The target was a ferric uptake regulation protein from Mesorhizobium, a member of a family of metal-sensing bacterial transcription regulators.

Target sequence: MLRRSYGQTATVGQIPELTRNQKLVLEVISHARKPVSAYDILDEIRPQGIRSPVQVYRAVKKLIQDGTVHKIESLNAFVLCAGPHAHGRGTAILAICERCGRVTEFCDDIIDRRLAEGARRQSFKISAVSLELSGLCADCLFEANATL

The binder was a helical miniprotein of 87 residues.

Starting sequence: SGLSRLERQTAAKTARKMELAAAEGDPNDQLQIATNVALLWSPRQAREFVRHLSGRARRAVMRTLYAQRDSREGPRYMRLYRIARAA

Modelled complex:
């Protein structure tokens, strides 16, 4: 139940409609300029009548399960997925800037194949992949070099 | 441990929020923070969060979590409670 293959094609006529809480949570995430935590989401939607942290937790879990939102494990925060067809069935790679918190999402078919090959050699069944890069974005790297 | 720099910083920042919420006696803020950690963080990250708490804040977290023991998410709250107790 908690796992869903990213990039799987939806069955025709079977895309679930989002609940009101899920729509509100998604809107906060989609309009944010940077990753938002469940704590931050609750602060944004409390005026809409959502006062329980558990309601945010449940909505976010569903959005992650559906592939609509990515959890950034190192920040325990959420970003909008760039889209399943932007990755195909590939693994989303999330590059996180350590200074400003900007997140860039991309994928690479070669990395996916290498992960699948490596797992096969170990007789390991992959159920989920999470790839996060930590470093400096171009803007923050430029600022770091400019202050020398 | 095996935590990244970002994971350590996130845990420390969140612990500081809990310290403030406990010092101000804000039960809603305490519950929001405890729920976020209990339901969304890995055990390793949760231990790092607890490691940064003062004794007072740790006790406040434990009270907050124990109050949720019979909720639908009670097992997740009690897992963090046990981490905090063992620290």
């Amino acid at each position: 139940m908690l796992r869903r293959s990213y990039g799987q094609t939806a069955t025709v006529g079977q895309i679930p409609e989002l609940t009101r809480n899920q729509k509100l949570v998604l809107e906060v995430i989609s309009h944010a300029r940077k990753p938002v935590s469940a704590y931050d989401i609750l602060d944004e939607i409390r005026p809409q009548g959502i006062r329980s942290p558990v309601q945010v937790y449940r909505a976010v879990k569903k959005l992650i399960q559906d592939g609509t939102v990515h959890k950034i494990e190192s920040l325990n925060a959420f970003v909008l997925c760039a889209g399943p067809h932007a990755h195909g069935r590939g693994t989303a790679i999330l590059a996180i800037c350590e200074r400003c918190g900007r997140v860039t999402e991309f994928c690479d078919d070669i990395i996916d194949r290498r992960l699948a090959e490596g797992a096969r050699r170990q007789s390991f069944k992959i159920s989920a992949v999470s790839l996060e890069l930590s470093g400096l974005c171009a803007d923050c790297l430029f600022e770091a070099n400019a202050t020398l | 441990s095996g935590l990244s720099r970002l994971e350590r910083q996130t845990a420390a920042k969140t612990a500081r929020k809990m310290e403030l919420a406990a010092a101000e006696g804000d039960p809603n803020d305490q519950l929001q923070i405890a729920t976020n950690v209990a339901l969304l963080w890995s055990p390793r990250q949760a231990r790092e969060f607890v490691r940064h708490l003062s004794g007072r804040a740790r006790r406040a977290v434990m009270r907050t979590l124990y109050a949720q023991r019979d909720s639908r998410e009670g097992p997740r709250y009690m897992r963090l409670y046990r981490i905090a107790r063992a620290a």

The site on the target combined helical residues, including A38, Y39, P53, Y57, S74 and L75, with strand residues such as K71, N76, F78 and I96. All structures and binding effects here were computed, so however believable, they remain unmeasured predictions. Each variant was compared with the parent sequence, meaning the best design up to that point.

## Variant 1: position 36

The first substitution was N to L at position 36, in binder helix 2, where asparagine only grazed target A38. Predicted binding was greatly improved. Leucine packed against target A38, Y39 and P53. Nearby, binder L39 gained contact with target V54, while binder D29 stopped packing against target Y39. A nonpolar side chain probably suited this patch of methyl and ring surfaces better than an amide, which is costly to bury without hydrogen-bond partners. L36 was carried forward.

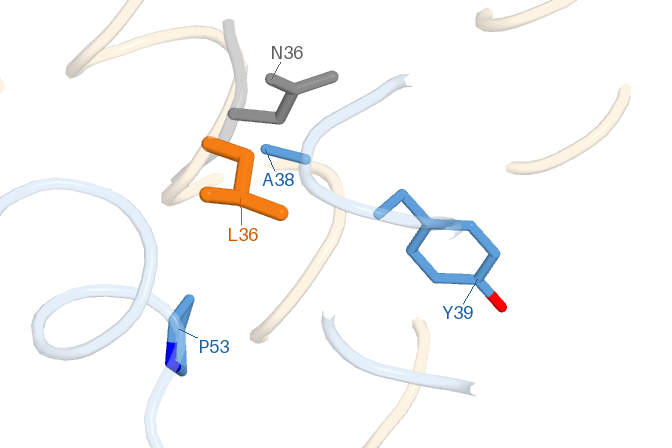
N to L at position 36, with the old side chain in gray, the new one in orange and target A38, Y39 and P53 in blue. In every panel, a dashed line is a polar contact in that particular model; some don't hold up in repeat predictions, and the text doesn't count them.

## Variant 2: position 28

N to D at position 28 changed a helix 2 residue that had no consistent contact with the target. The calculation favored it, and D28 joined the parent sequence. Aspartate had no steady partner either, so direct contacts did not explain the gain. Longer-range attraction to target arginines such as R46 was one possibility.

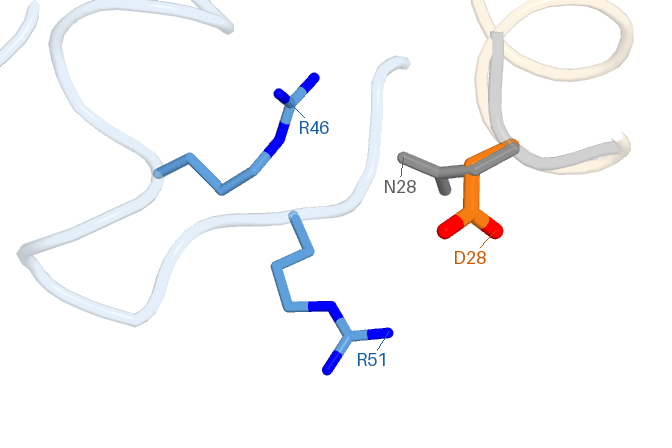
N to D at position 28, shown with target R46 and R51.

## Variant 3: positions 29 and 41

This variant combined D to M at position 29, in helix 2, with W to Y at position 41, in the following loop. D29 had hydrogen-bonded to target Y39, and W41 had rested against target N76. Predicted binding was sharply reduced, and the pair was dropped. The binder could no longer be placed reliably on the target. Losing the hydrogen bond, shrinking the aromatic ring or both could have been responsible.

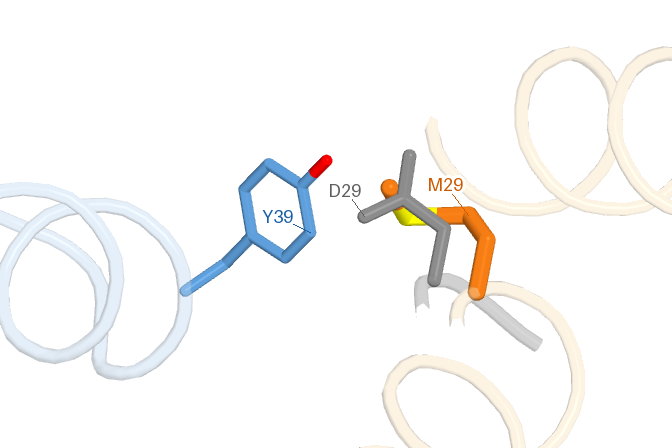
D to M at position 29, shown with target Y39.

## Variant 4: positions 29 and 39

D to S at position 29 came with L to F at position 39, both in helix 2. In the parent sequence, D29 bonded to target Y39, and binder L39 lay against target V54 and Y57. The calculation strongly disfavored the pair, and neither was kept. Serine hardly reached target Y39, whereas phenylalanine retained both of leucine's partners. That made the lost aspartate a suspect, although a poor fit of the larger ring could not be excluded.

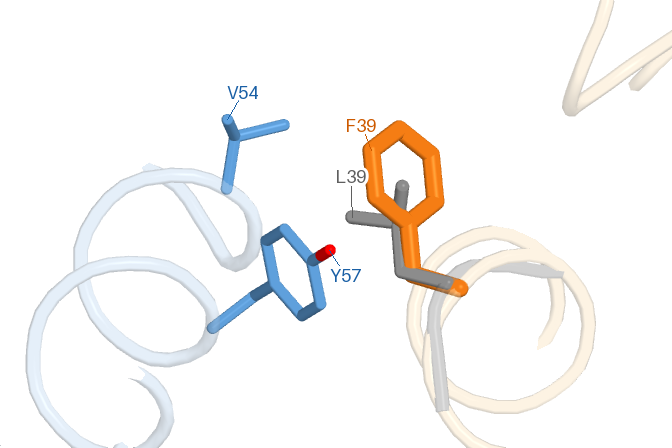
L to F at position 39, shown with target V54 and Y57.

## Variant 5: position 17

K to W at position 17 replaced a helix 1 lysine that lightly brushed target Y39 and D40. Predicted binding fell steeply, so lysine stayed. No trustworthy bound arrangement emerged from which to read new contacts. A rigid, bulky indole may have fitted badly, and it also removed a positive charge near target D40.

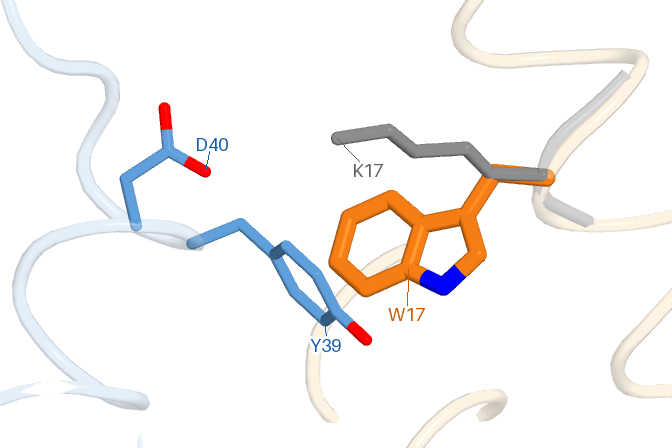
K to W at position 17, with the variant overlaid on the parent's pose beside target Y39 and D40.

## Variant 6: positions 31 and 32

Two neighbors in helix 2 changed: L to V at position 31 and Q to A at position 32. L31 had only skimmed target P53, while Q32 had packed against target Y39, L42 and P53 and hydrogen-bonded to R46. Predicted binding was improved, and both substitutions entered the parent sequence.

V31 remained marginal, and A32 kept only the contact with target Y39. Binder L39 also lost its contact with target V54, and binder E73 its salt bridge to target R58. These losses did not explain the gain. Alanine's strong helix preference or a less crowded fit might have helped, but neither substitution was tested alone.

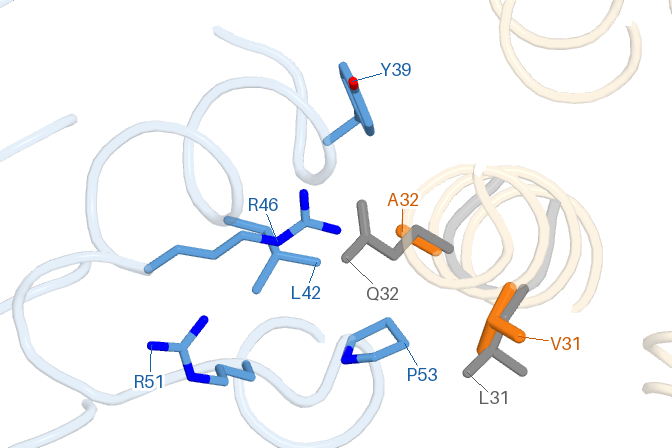
Q to A at position 32 and L to V at position 31, shown with target Y39, L42, R46, R51 and P53.

## Variant 7: positions 17 and 73

K to R at position 17 was paired with E to D at position 73, in a binder loop. By now K17 packed against target Y39 and formed a salt bridge with D40, while binder E73 just grazed target Y57. Predicted binding was essentially unchanged, and neither was adopted. Arginine reproduced lysine's contacts, suggesting that either long, positive side chain could serve. D73 formed a salt bridge with target R58, without evident net benefit.

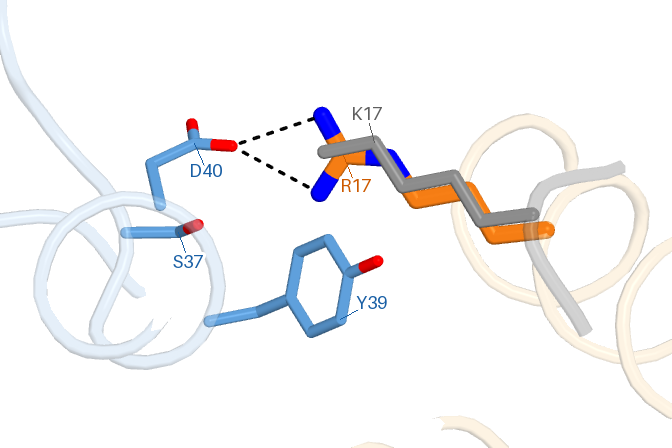
K to R at position 17, shown with target S37, Y39 and D40.

## Variant 8: position 10

T to V at position 10 altered a helix 1 residue that hydrogen-bonded to the backbone of target S74 and leaned on L75. The calculation was indifferent, so threonine remained. Valine, similar in shape but lacking the hydroxyl, kept only the packing, and binder Q45 gained a hydrogen bond to target N76. Either threonine's bond was worth little or the new one offset its loss.

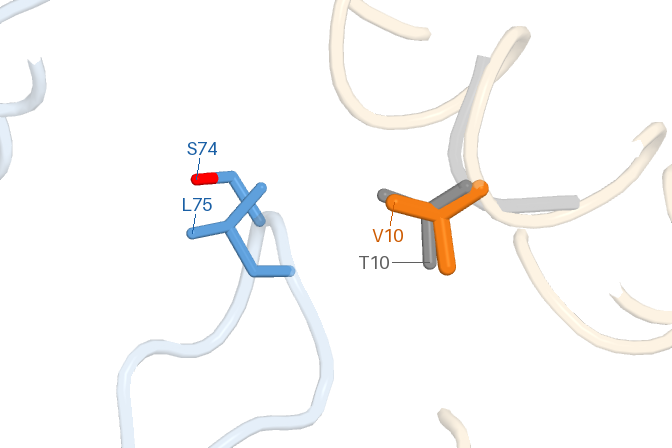
T to V at position 10, shown with target S74 and L75.

## Variant 9: position 76

In binder helix 5, R to L at position 76 replaced an arginine that hydrogen-bonded to target Y57. Predicted binding stayed level, and the parent sequence was retained. Leucine scarcely met Y57, but binder L39 regained target V54 and binder E73 again paired with target R58. The arginine's bond appeared dispensable, perhaps because these contacts compensated.

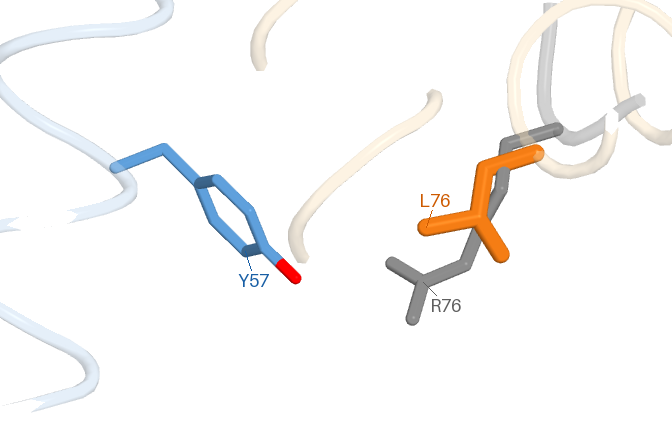
R to L at position 76, shown with target Y57.

## Variant 10: position 6

L to K at position 6 changed a helix 1 leucine nestled against target L75, I96 and E98. The variant was disfavored by the calculation and set aside. Lysine kept only L75 and formed no salt bridge with E98, while binder T10 lost its bond to target S74. A branched hydrocarbon probably covered this largely nonpolar patch better than a charged side chain could.

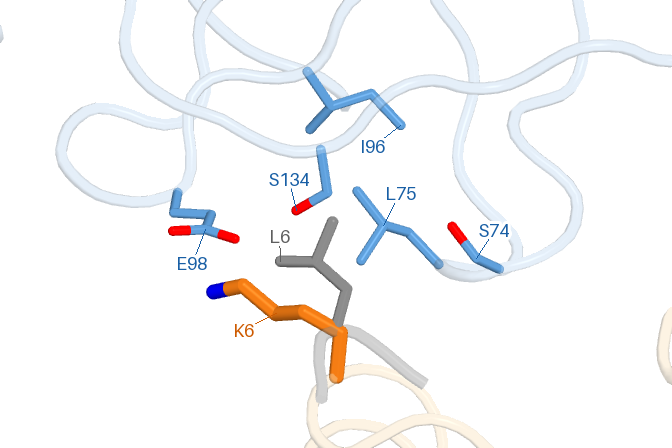
L to K at position 6, shown with target S74, L75, I96, E98 and S134.

## Variant 11: position 31

V to I at position 31 enlarged a helix 2 residue in faint contact with target P53. There was no appreciable change in predicted binding, and valine stayed. Isoleucine touched P53 just as lightly, consistent with a position at the rim of the interface.

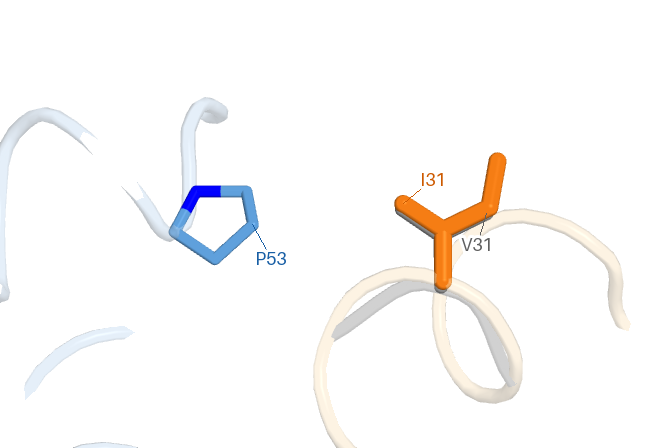
V to I at position 31, shown with target P53.

## Variant 12: position 40

L to Y at position 40 replaced a helix 2 leucine that packed against target Y57 and F78 and bonded through its backbone to K71. Predicted binding was reduced, so leucine was kept. Tyrosine preserved those interactions and added packing against target A38 and K71. Binder Q45 gained a bond to target N76, and binder T10 lost its bond to target S74. The extra packing may have been outweighed by crowding or by burial of the hydroxyl.

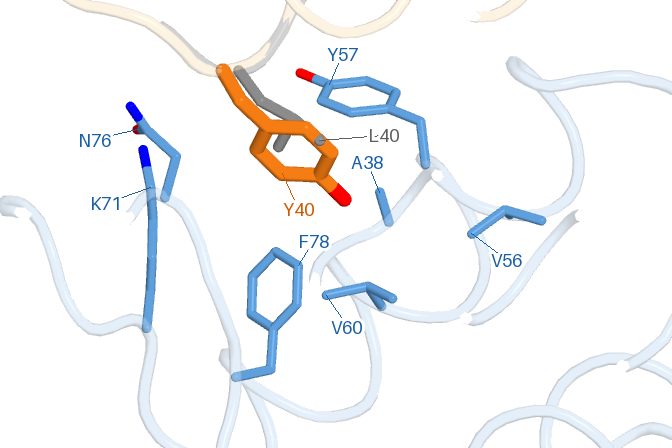
L to Y at position 40, shown with target residues including A38, Y57, K71 and F78.

## Variant 13: position 45

In helix 3, Q to F at position 45 replaced a glutamine that hydrogen-bonded to the backbone of target E73. The calculation disfavored this substitution, and it was not carried forward. Phenylalanine lay against target S74 and N76 instead. This polar stretch probably preferred a hydrogen-bond partner to a nonpolar ring.

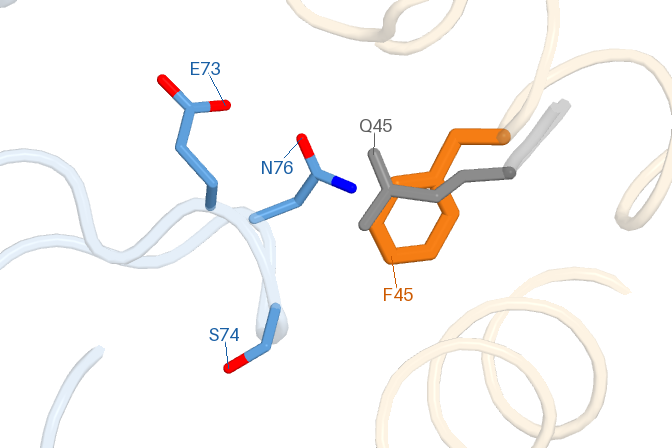
Q to F at position 45, shown with target E73, S74 and N76.

## Variant 14: position 41

W to N at position 41 exchanged the loop tryptophan that rested on target N76. A large reduction in predicted binding followed, leaving the parent sequence in place. Asparagine made only glancing contact with target K71 and N76. Packing of binder L6 against target I96 and binder D29 against target Y39 also disappeared, although binder L39 regained target V54. The broad indole may therefore have helped seat the whole binder. Variant 3 was consistent with this, though it had not isolated the position.

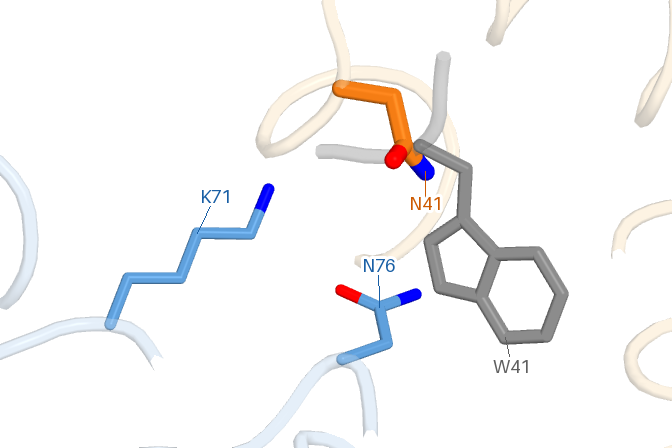
W to N at position 41, shown with target K71 and N76.

## Variant 15: positions 4 and 35

S to K at position 4, in the N-terminal loop, accompanied T to Y at position 35, in helix 2. S4 had brushed target S74, and T35 had packed against target P53. The calculation showed no real preference, and neither was adopted. K4 found no steady partner, while Y35 stayed on P53. Binder L3 gained packing against target E132 and S134, as did binder V31 against P53, but binder T10 and R76 lost their hydrogen bonds. Gains and losses may have canceled.

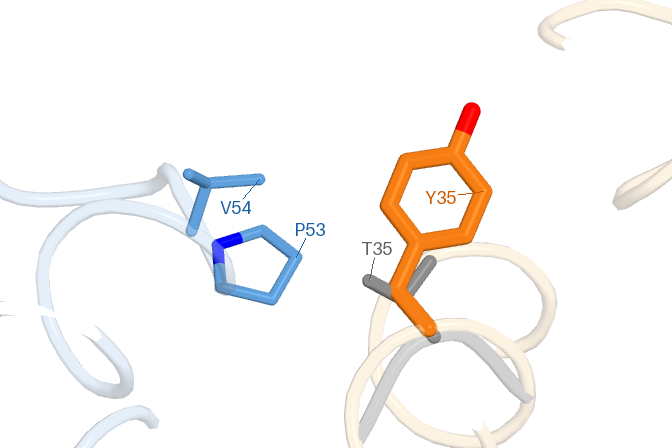
T to Y at position 35, shown with target P53 and V54.

## Variant 16: position 36

L to Y at position 36 changed the helix 2 leucine lying on target A38, Y39 and P53. Predicted binding was about the same, so leucine remained. Tyrosine kept those partners, reached target L42 and V56, and hydrogen-bonded to the P53 backbone. Binder Q45 and E73 gained polar contacts with target N76 and R58, respectively, while binder R76 lost its bond to target Y57. Leucine had apparently already captured most of the benefit of covering this patch.

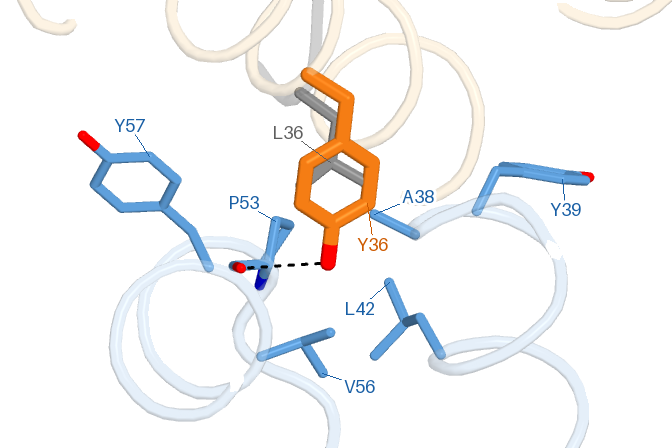
L to Y at position 36, shown with target A38, Y39, L42, P53, V56 and Y57.

## The resulting design and the target's preferences

Variant 6 was the best design overall, with predicted binding greatly improved over the start and a confidently modelled interface. It carried N to D at position 28, L to V at position 31, Q to A at position 32 and N to L at position 36.

Final sequence: SGLSRLERQTAAKTARKMELAAAEGDPDDQVAIATLVALLWSPRQAREFVRHLSGRARRAVMRTLYAQRDSREGPRYMRLYRIARAA

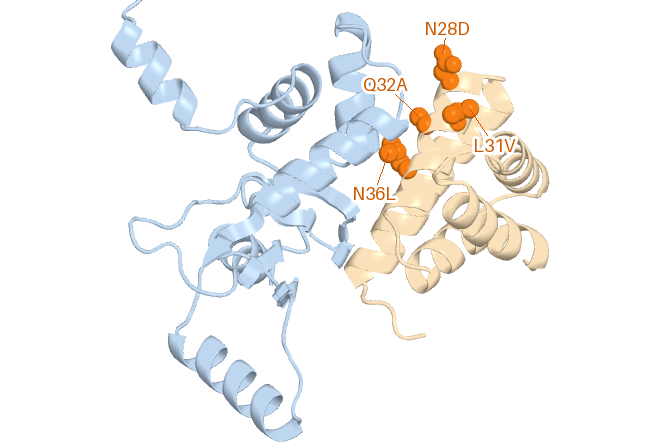
The final complex, with the target in pale blue, the binder in pale orange and side chains that differ from the start as orange spheres.

The predictions favored a binder anchored by hydrophobic packing: leucine or tyrosine at position 36 over target A38, Y39 and P53, leucine at 40 against target Y57 and F78, tryptophan at 41 on target N76, and leucine at 6 against target L75 and I96. Around these, they favored glutamine at 45 bonding to the target backbone, lysine or arginine at 17 near target D40, and aspartate at 28. Aspartate at 29, facing target Y39, and the smaller residues at 31 and 32 were supported only by paired substitutions.

Binder positions 4, 10, 31, 35, 73 and 76 tolerated the changes tried. The calculations argued against asparagine at 36 or 41, lysine at 6, and the bulky aromatics tried at 17, 40 and 45. Matching each side chain to the local surface appeared to matter more for predicted binding than adding contacts.